Notebook on a minibinder against Brevibacillus RusA

Target, the endodeoxyribonuclease RusA from Brevibacillus (the chain may be one domain of it): MQRLIIPLLMEKRRRNKTTRKMENIWVVPSWNHLYTIVKNAPTLGKWGELYKQRVAEAAVEWAMDNDWVMIETRKVILRTWIYWNDAREKDCHNTDKAWADALEGILYRNDSQALIQYQDFQIDRSNPRIEIEPIVGGLIIRDTPARKNKPSKNQMAIKF
Binder, a minibinder of 76 residues, as it stands at the start: GLSPSEIRQQLYRRAKYVLASMVYDAIGEPGFADFQRLAFKKARELREAAETSTIEELKKLIEESVAIVQEGYLAL

Predicted structure:
């Protein structure tokens, strides 16, 4: 099984504090980069949505190439290698909320199934990225009565 | 130009892109897992056909496979 490769960097536009001109920057996604305030609550911004879309697109293609059908109920272990874009000190876990959320519906139904296991990191300035080896793990014991009450075909047809 | 094998690989890659696009658009729909299995099965069949069939046979299989998967997508 080949590794899933997803982007490390998120595109963002901001006003340069010195020149006051708009600029494109590429940043490691973090809470402060992903969210903006809407109606007094943190909400994922458009740059965060775009980042998650790029992760999801890579994951769908990988899943098709590797015959990975979404794992409904088992744990999914995500063995993870990070290839940083520079030598600055960074926390590995600052990125994983964004890309782990983006893998919902593709690798697993809910990110609570995901166990992220950081294996290593190194610097690769020419090709910053995250490499993931997904592994199907053991069962998760859950209360599931609500999932047994799926809508009927007639109710779902109304959605068309 | 391209060899027959290279042409078949290009046809397969284009078909795979179309199938992947439908899978991406279907994420989260009820019945997604069954649709995903259908699309992945067709993608695997086309990958094998790209190595074993003629260009004309592959084009026909692509048309048929995309139509089947598209029908499954529209039924979600």
């Amino acid at each position: 099984m080949q590794r899933l490769i997803i982007p490390l960097l998120m595109e963002k536009r901001r006003r340069n504090k010195t020149t006051r001109k708009m600029e494109n920057i590429w940043v490691v996604p973090s809470w402060n980069h992903l969210y903006t305030i809407v109606k007094n609550a943190p909400t994922l911004g458009k740059w965060g949505e775009l980042y998650k879309q790029r992760v999801a697109e890579a994951a769908v293609e990988w899943a098709m190439d590797n015959d990975w059908v979404m794992i409904e109920t088992r744990k999914v272990i995500l063995r993870t290698w990070i290839y940083w874009n520079d030598a600055r000190e960074k926390d590995c876990h600052n990125t994983d909320k964004a890309w782990a959320d983006a893998l919902e519906g593709i690798l697993y139904r809910n990110d609570s199934q995901a166990l992220i296991q950081y294996q290593d990191f190194q610097i690769d300035r020419s090709n910053p990225r995250i490499e993931i080896e997904p592994i199907v793990g053991g069962l998760i014991i859950r209360d599931t009565p609500a999932r047994k009450n799926k809508p009927s075909k007639n109710q779902m047809a109304i959605k068309f | 130009g391209l060899s027959p094998s290279e042409i078949r690989q290009q046809l397969y890659r284009r078909a795979k892109y179309v199938l992947a696009s439908m899978v991406y658009d279907a994420i989260g729909e009820p019945g997604f897992a069954d649709f995903q299995r259908l699309a992945f099965k067709k993608a695997r069949e086309l990958r094998e056909a790209a190595e074993t069939s003629t260009i004309e046979e592959l084009k026909k299989l692509i048309e048929e496979s995309v139509a089947i998967v598209q029908e499954g997508y529209l039924a979600l």

RusA is an enzyme that cuts Holliday junctions, the four-way DNA structures formed during recombination. Everything below, structures and binding outcomes alike, is computed; none of it is measured.

The site on the target combines a helix and nearby loops. The helix offers A56, E57, V60, A63, M64 and D65; the loops offer D67, W68, V69, M70, G105 and I106. It is a mixed surface: greasy side chains, several acids, and stretches of exposed backbone. In the starting model, the binder meets it with two helices and the loop between them. On helix 1, K16, L19 and A20 lie against M64, with K16 also forming a salt bridge to D65, while V23 and Y24 cover V60 and its neighbours. In the loop, I27 rests on G105 and I106. On helix 2, Q36 hydrogen-bonds to the backbone of W68 and M70, R37 lies on V69, F40 covers A63, M64, D67 and W68, A43 touches M64, and R44 pairs with D67. This design is the first incumbent, and each variant is compared with whichever design holds that place at the time.

The first variant carries two replacements, I to V at position 27 and R to K at position 47. I27, in the binder's loop, packs against the target's G105 and I106; R47, on helix 2, only grazes D65. The pair is predicted to underperform the incumbent, which stays. The model settles on no definite placement for the variant, so its new contacts can't be read. V is smaller than I and may fill the G105 and I106 surface less well, but the two changes are not separated.

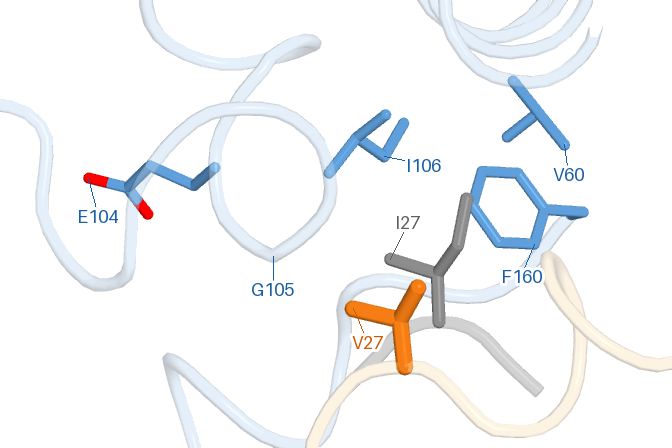
Close-up of I27 to V with target residues V60, E104, G105, I106 and F160; the old side chain is gray, the new one orange and the target's residues blue. Here and below, any dashes link polar atoms that lie close in one sampled model; the text counts only contacts that most of the models share.

Next come R to K at position 8, on helix 1, and Y to F at position 73, on helix 3. Neither old side chain has a steady contact with the target. Scoring places this variant above the incumbent in predicted binding, and it becomes the new incumbent. K8 and F73 don't reach the target either, so the contacts leave the gain unexplained.

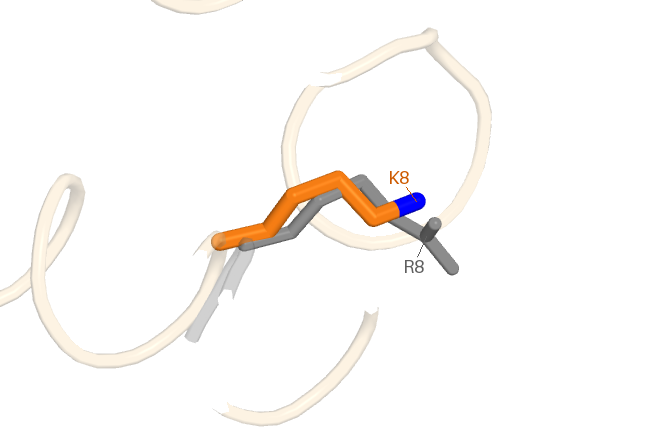
Close-up of R8 to K, where no target residue is close enough to be drawn.

Two replacements on helix 2 follow: F to Y at position 32 and R to N at position 44. F32 packs on the target's M70, and R44 holds a salt bridge with D67. In the computational screen the pair is predicted to weaken binding by a large margin, and the incumbent stays. No reliable pose comes back. N is neutral and cannot keep the charge pairing with D67, which may contribute, though the added hydroxyl at position 32 could matter as well.

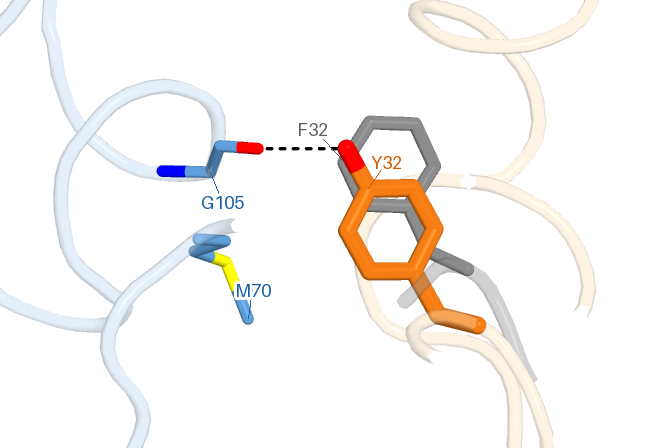
Close-up of F32 to Y with target residues M70 and G105.

A single replacement now, K to G at position 16 on helix 1. K16 does two jobs, lying along M64 and pairing its positive charge with the acid D65. The variant seems, by prediction, to bind far less strongly than the incumbent, which is retained. The model finds no trustworthy arrangement for it. G has no side chain, so both the packing and the charge are gone, and it also tends to loosen a helix; any of these could be behind the drop.

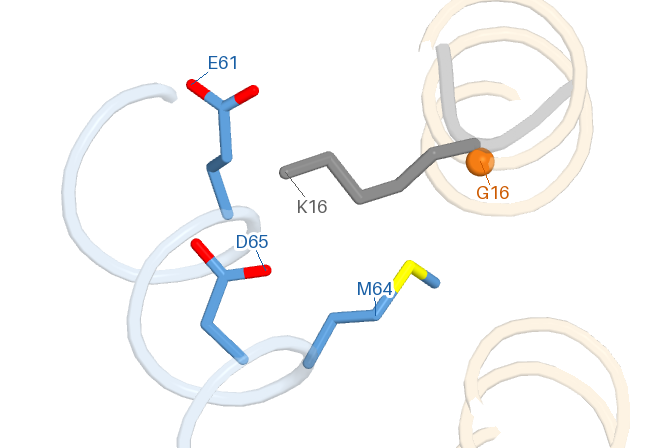
Close-up of K16 to G, the variant laid onto the earlier design's pose, with target residues E61, M64 and D65.

The next variant joins A to I at position 20, on helix 1, with R to Y at position 37, on helix 2. A20 sits against M64, and R37 lies over V69. Predicted affinity declines steeply, and the incumbent is unchanged. Again the placement is too uncertain to list contacts. I is much bulkier than A and may crowd the surface around M64, but the loss of R37 is an equally open explanation.

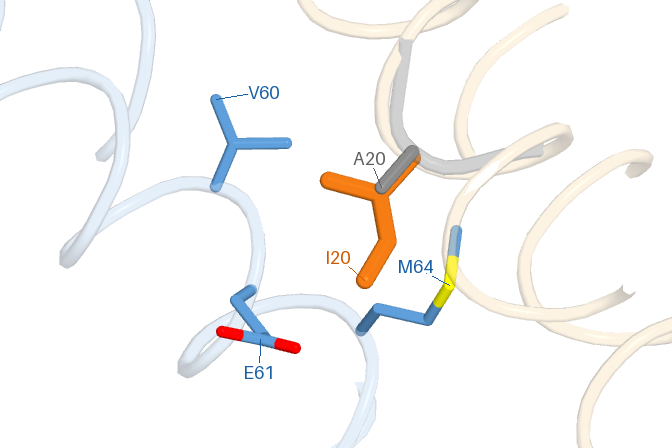
Close-up of A20 to I, the variant laid onto the earlier design's pose, with target residues V60, E61 and M64.

Position 27 returns, this time I to T, together with R to E at position 47. As before, I27 covers G105 and I106 while R47 just reaches D65. This set is predicted to underperform the incumbent badly, and it is set aside. The model offers no dependable pose. T is smaller and more polar than I, and E puts a negative charge near the target's D65; both plausibly hurt, and the variant can't say which hurts more.

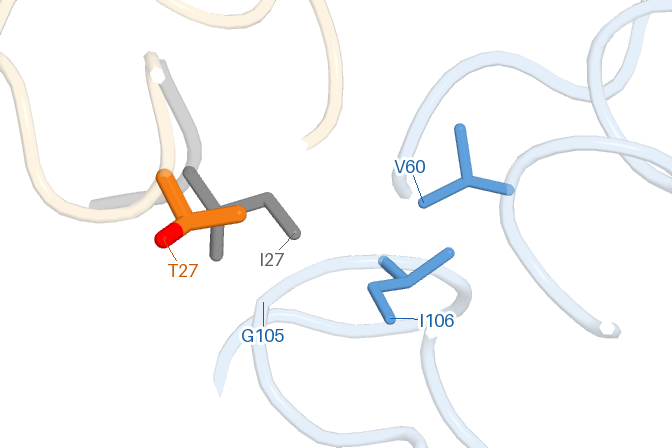
Close-up of I27 to T, the variant laid onto the earlier design's pose, with target residues V60, G105 and I106.

Two helix 2 replacements come together: Q to L at position 36 and R to F at position 44. Q36 packs on V69 and hydrogen-bonds to the backbone of M70, and R44 pairs with D67. Scoring puts the variant far below the incumbent in predicted binding, so nothing is carried forward. Its pose is unresolved. Both new side chains are greasy and can replace neither the hydrogen bond nor the salt bridge, a likely reason for the loss, with the shares unknown.

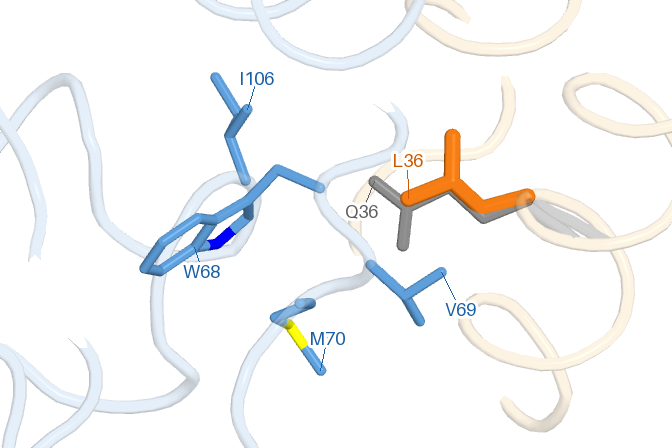
Close-up of Q36 to L, the variant laid onto the earlier design's pose, with target residues W68, V69, M70 and I106.

This variant pairs L to F at position 19, on helix 1, with A to P at position 33, on helix 2. L19 packs on M64, while A33 comes only marginally near V69 and E72. The screen predicts weaker binding, and the incumbent keeps its place. No contacts can be assigned with confidence. P fits poorly inside a helix and may disturb helix 2, but the larger ring at position 19 is not ruled out as the cause.

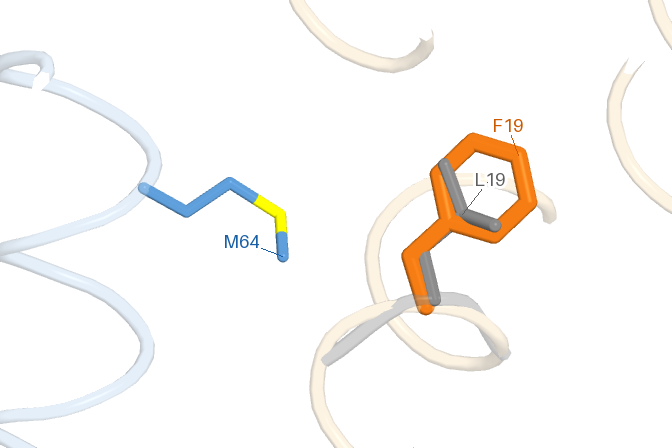
Close-up of L19 to F with target residue M64.

Away from the interface, S becomes A at position 5, on helix 1, and Q becomes E at position 70, on helix 3. Neither S5 nor Q70 steadily touches the target. The variant seems to bind more strongly than the incumbent, again by prediction, and takes over as incumbent. A5 and E70 make no steady contact either. An effect on the binder's own fold is possible, but the contacts don't show one.

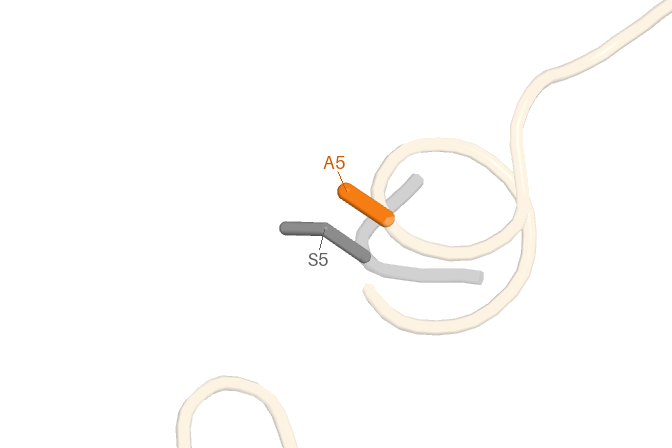
Close-up of S5 to A, where no target residue is close enough to be drawn.

Y to H at position 24, on helix 1, is tried alone. Y24 spreads over the target's A56, E57 and V60. Predicted affinity falls sharply, and the incumbent stays. H24 keeps only a slight touch on A56, and losses appear elsewhere: L19 comes off M64, and F40 comes off W68 and V69. H is smaller and more polar than Y, so it probably covers this patch less well.

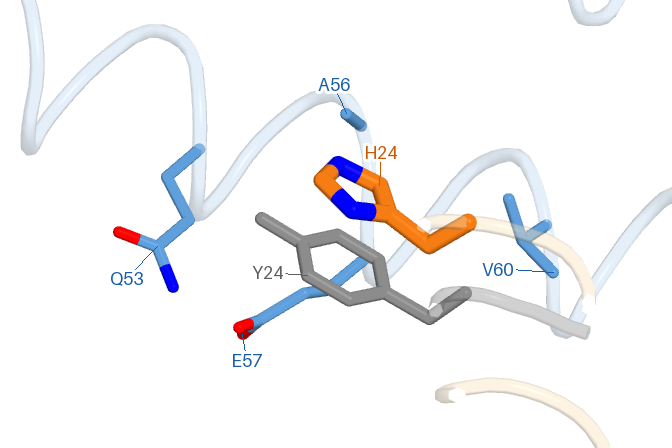
Close-up of Y24 to H with target residues Q53, A56, E57 and V60.

Helix 2 takes two replacements, F to G at position 32 and Q to I at position 36. F32 packs on M70; Q36 packs on V69 and hydrogen-bonds to the backbone of M70. The pair is predicted to do far worse than the incumbent, which remains. This time a pose is readable, and the binder has shifted. Neither G32 nor I36 holds a steady contact. K16 now packs on D65, Y24 on Q53, and R47 forms a salt bridge with D67, but Y24 loses V60, I27 loses G105 and R37 loses V69. Losing an aromatic ring and a polar side chain together may weaken helix 2's hold, with the shares unknown.

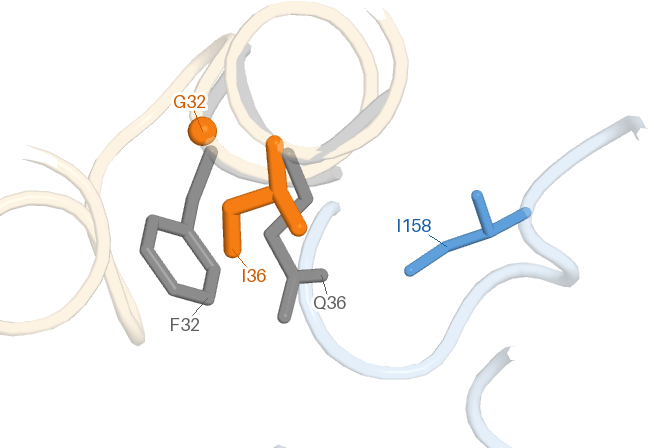
Close-up of F32 to G and Q36 to I, the old binder laid onto the new pose, with target residue I158.

Another pair: I to Q at position 27 and R to I at position 44. I27 packs on G105 and I106, and R44 both packs on D67 and forms a salt bridge with it. Scoring places the variant well below the incumbent in predicted binding, and it goes no further. The model can't fix its position. The pair puts a polar side chain against a greasy contact and a greasy one beside an acid, a likely double mismatch.

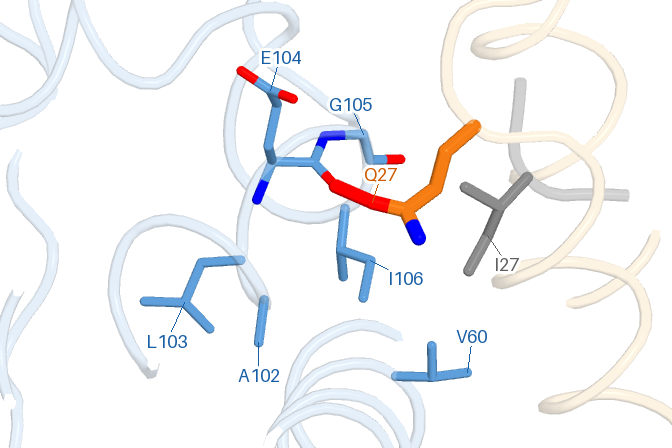
Close-up of I27 to Q with target residues V60, A102, L103, E104, G105 and I106.

Q to E at position 36 stands alone. The side chains are similar in size, but E is negatively charged. Q36 packs on V69 and hydrogen-bonds to the backbone of M70. The screen predicts much weaker binding, and the incumbent holds. E36 makes no steady contact. Y24 gains Q53, but K16 loses a salt bridge with E61, F32 loses M70 and R37 loses V69. The added negative charge is the probable culprit, since the target already has acids nearby.

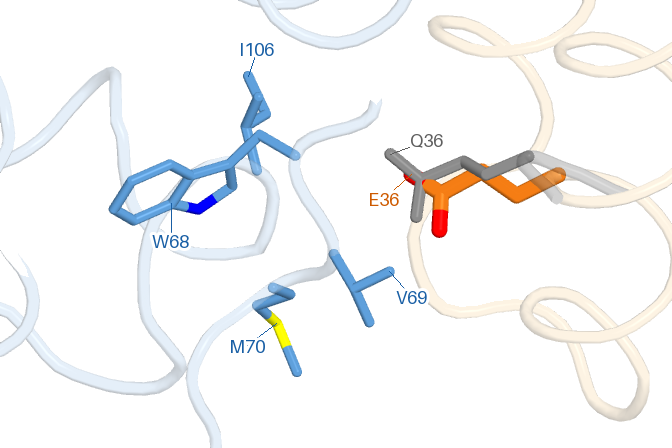
Close-up of Q36 to E with target residues W68, V69, M70 and I106.

R to K at position 37, also alone, keeps the positive charge. R37 packs on V69. The variant seems to bind far less strongly than the incumbent, as predicted by the model, and is dropped. Yet K37 still packs on V69, and Q36 even gains a hydrogen bond to the backbone of W68; the only loss seen is F40's contact with V69. These contacts do not account for so large a drop.

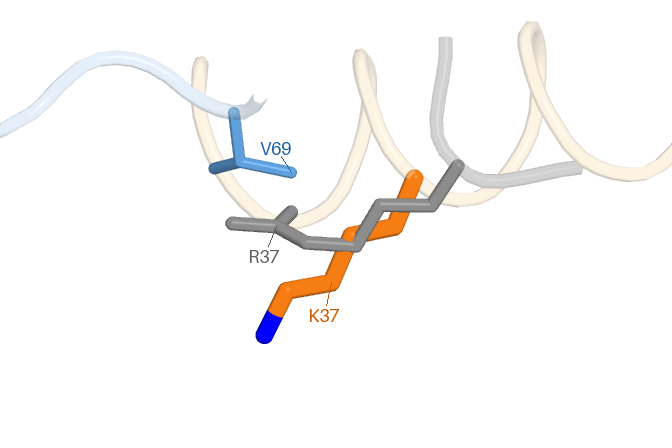
Close-up of R37 to K with target residue V69.

At position 40, in helix 2, F becomes N. F40 has the broadest greasy contact on this helix, packing on A63, M64, D67, W68 and V69. Predicted affinity improves by a large margin, and the variant becomes the incumbent. N40 gives up that packing and hydrogen-bonds to the backbone of W68, while Q36 gains a hydrogen bond to the backbone of I106. A small polar side chain may suit the exposed backbone here better than a large ring does.

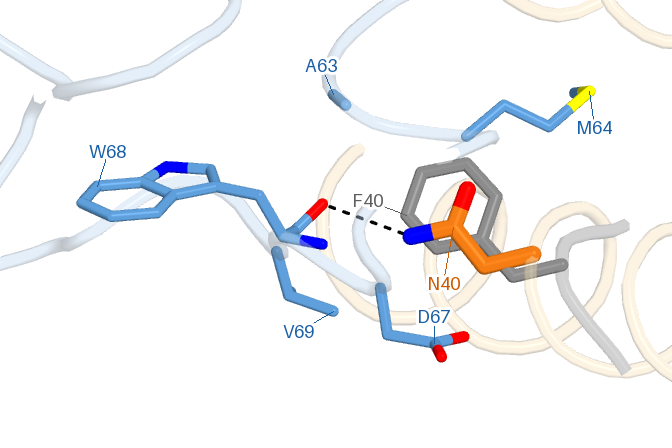
Close-up of F40 to N with target residues A63, M64, D67, W68 and V69.

With N40 in place, R goes to M at position 44 and R to G at position 47. R44 holds its salt bridge with D67, and R47 is only marginally in touch with D65. The pair is predicted to match the incumbent, give or take, and is not carried forward. Neither M44 nor G47 has a steady contact, though N40 now packs on D67. That new contact may offset part of the lost charge pairing, but this is uncertain.

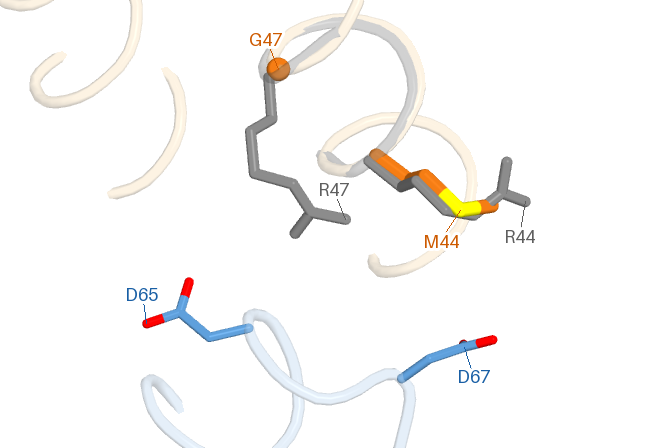
Close-up of R44 to M and R47 to G with target residues D65 and D67.

V to L at position 23, on helix 1, adds a little greasy bulk. V23 packs on V60. Scoring puts the variant about level with the incumbent in predicted binding, and the incumbent stays. L23 still packs on V60, while Y24 gains Q53 and A33 gains M70. The two side chains are alike in character, which probably explains why so little changes.

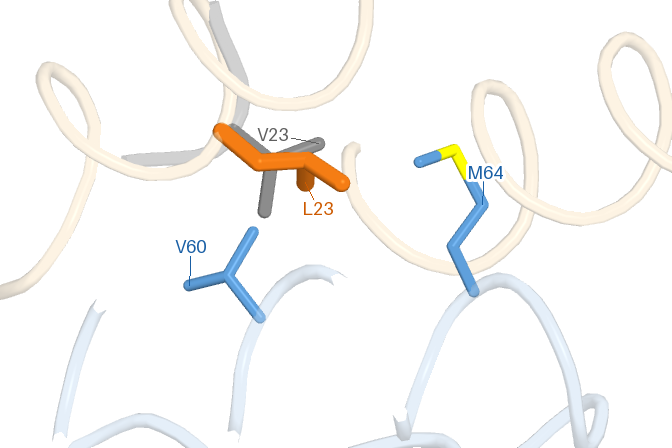
Close-up of V23 to L with target residues V60 and M64.

Position 16 comes up again, with K to I. K16 packs on E61 and M64 and forms a salt bridge with D65. The screen predicts far weaker binding, and the incumbent is kept. The variant has no settled pose. An I side chain can offer greasy bulk to M64 but no charge to the acids, so the missing positive charge is the likeliest reason.

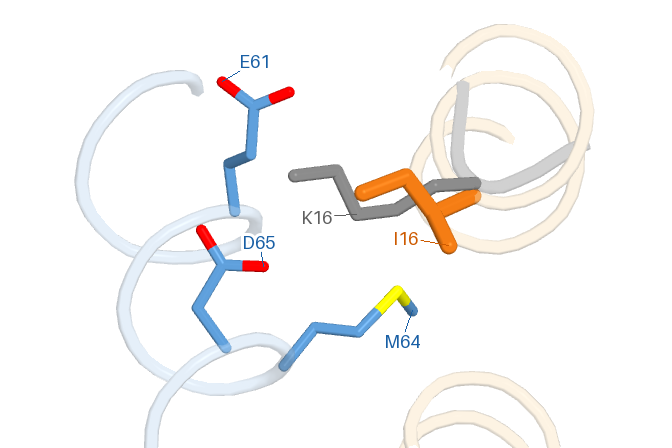
Close-up of K16 to I, the variant laid onto the earlier design's pose, with target residues E61, M64 and D65.

That closes the series, and the best design is the incumbent holding N40. It differs from the start by S5 to A, R8 to K, F40 to N, Q70 to E and Y73 to F, and its predicted binding is far stronger.

Best design overall: GLSPAEIKQQLYRRAKYVLASMVYDAIGEPGFADFQRLANKKARELREAAETSTIEELKKLIEESVAIVEEGFLAL

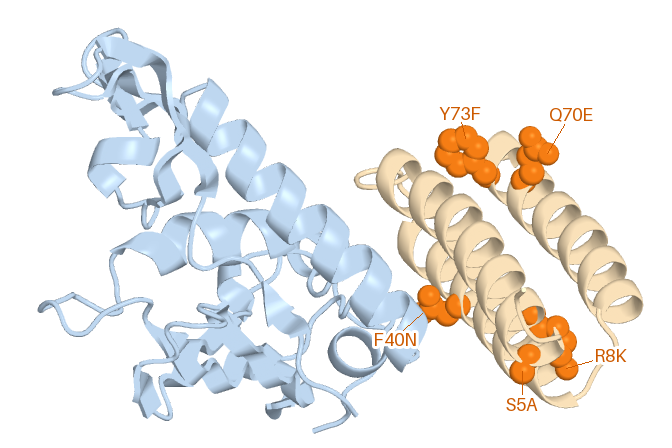
The whole final complex, with the target pale blue, the binder pale orange and the side chains that differ from the start shown as orange spheres.

What this target wants, as far as the predictions go, is a binder that matches its mixed surface point by point. Position 16 favors a long, positively charged side chain facing E61, M64 and D65; G and I both fare far worse. Position 24 favors a broad aromatic over A56, E57 and V60, and H is a poor stand-in. Position 23 favors a greasy side chain on V60, with V and L about equal.

On helix 2, position 36 favors Q, which is neutral and polar and reaches the backbone of W68, M70 and I106. E alone costs a great deal there, and L and I appear only in losing pairs. Position 37 favors R over K, for reasons the contacts don't reveal. Position 40 favors N, which reaches the backbone of W68, over a large ring.

Other lessons are softer, because the replacements came in pairs. Greasy I at position 27, against G105 and I106, is the safer choice, as V, T and Q all sit in losing pairs. The same caution applies to keeping L19, A20 and F32. R44 pairs well with D67 on paper, and N, F and I there all sit in losing pairs, yet M, alongside G47, costs little once N40 is present, so that salt bridge may not be essential. Finally, the gains from positions that never touch the target suggest that changes outside the interface deserve testing too, even when the contacts can't say why they help.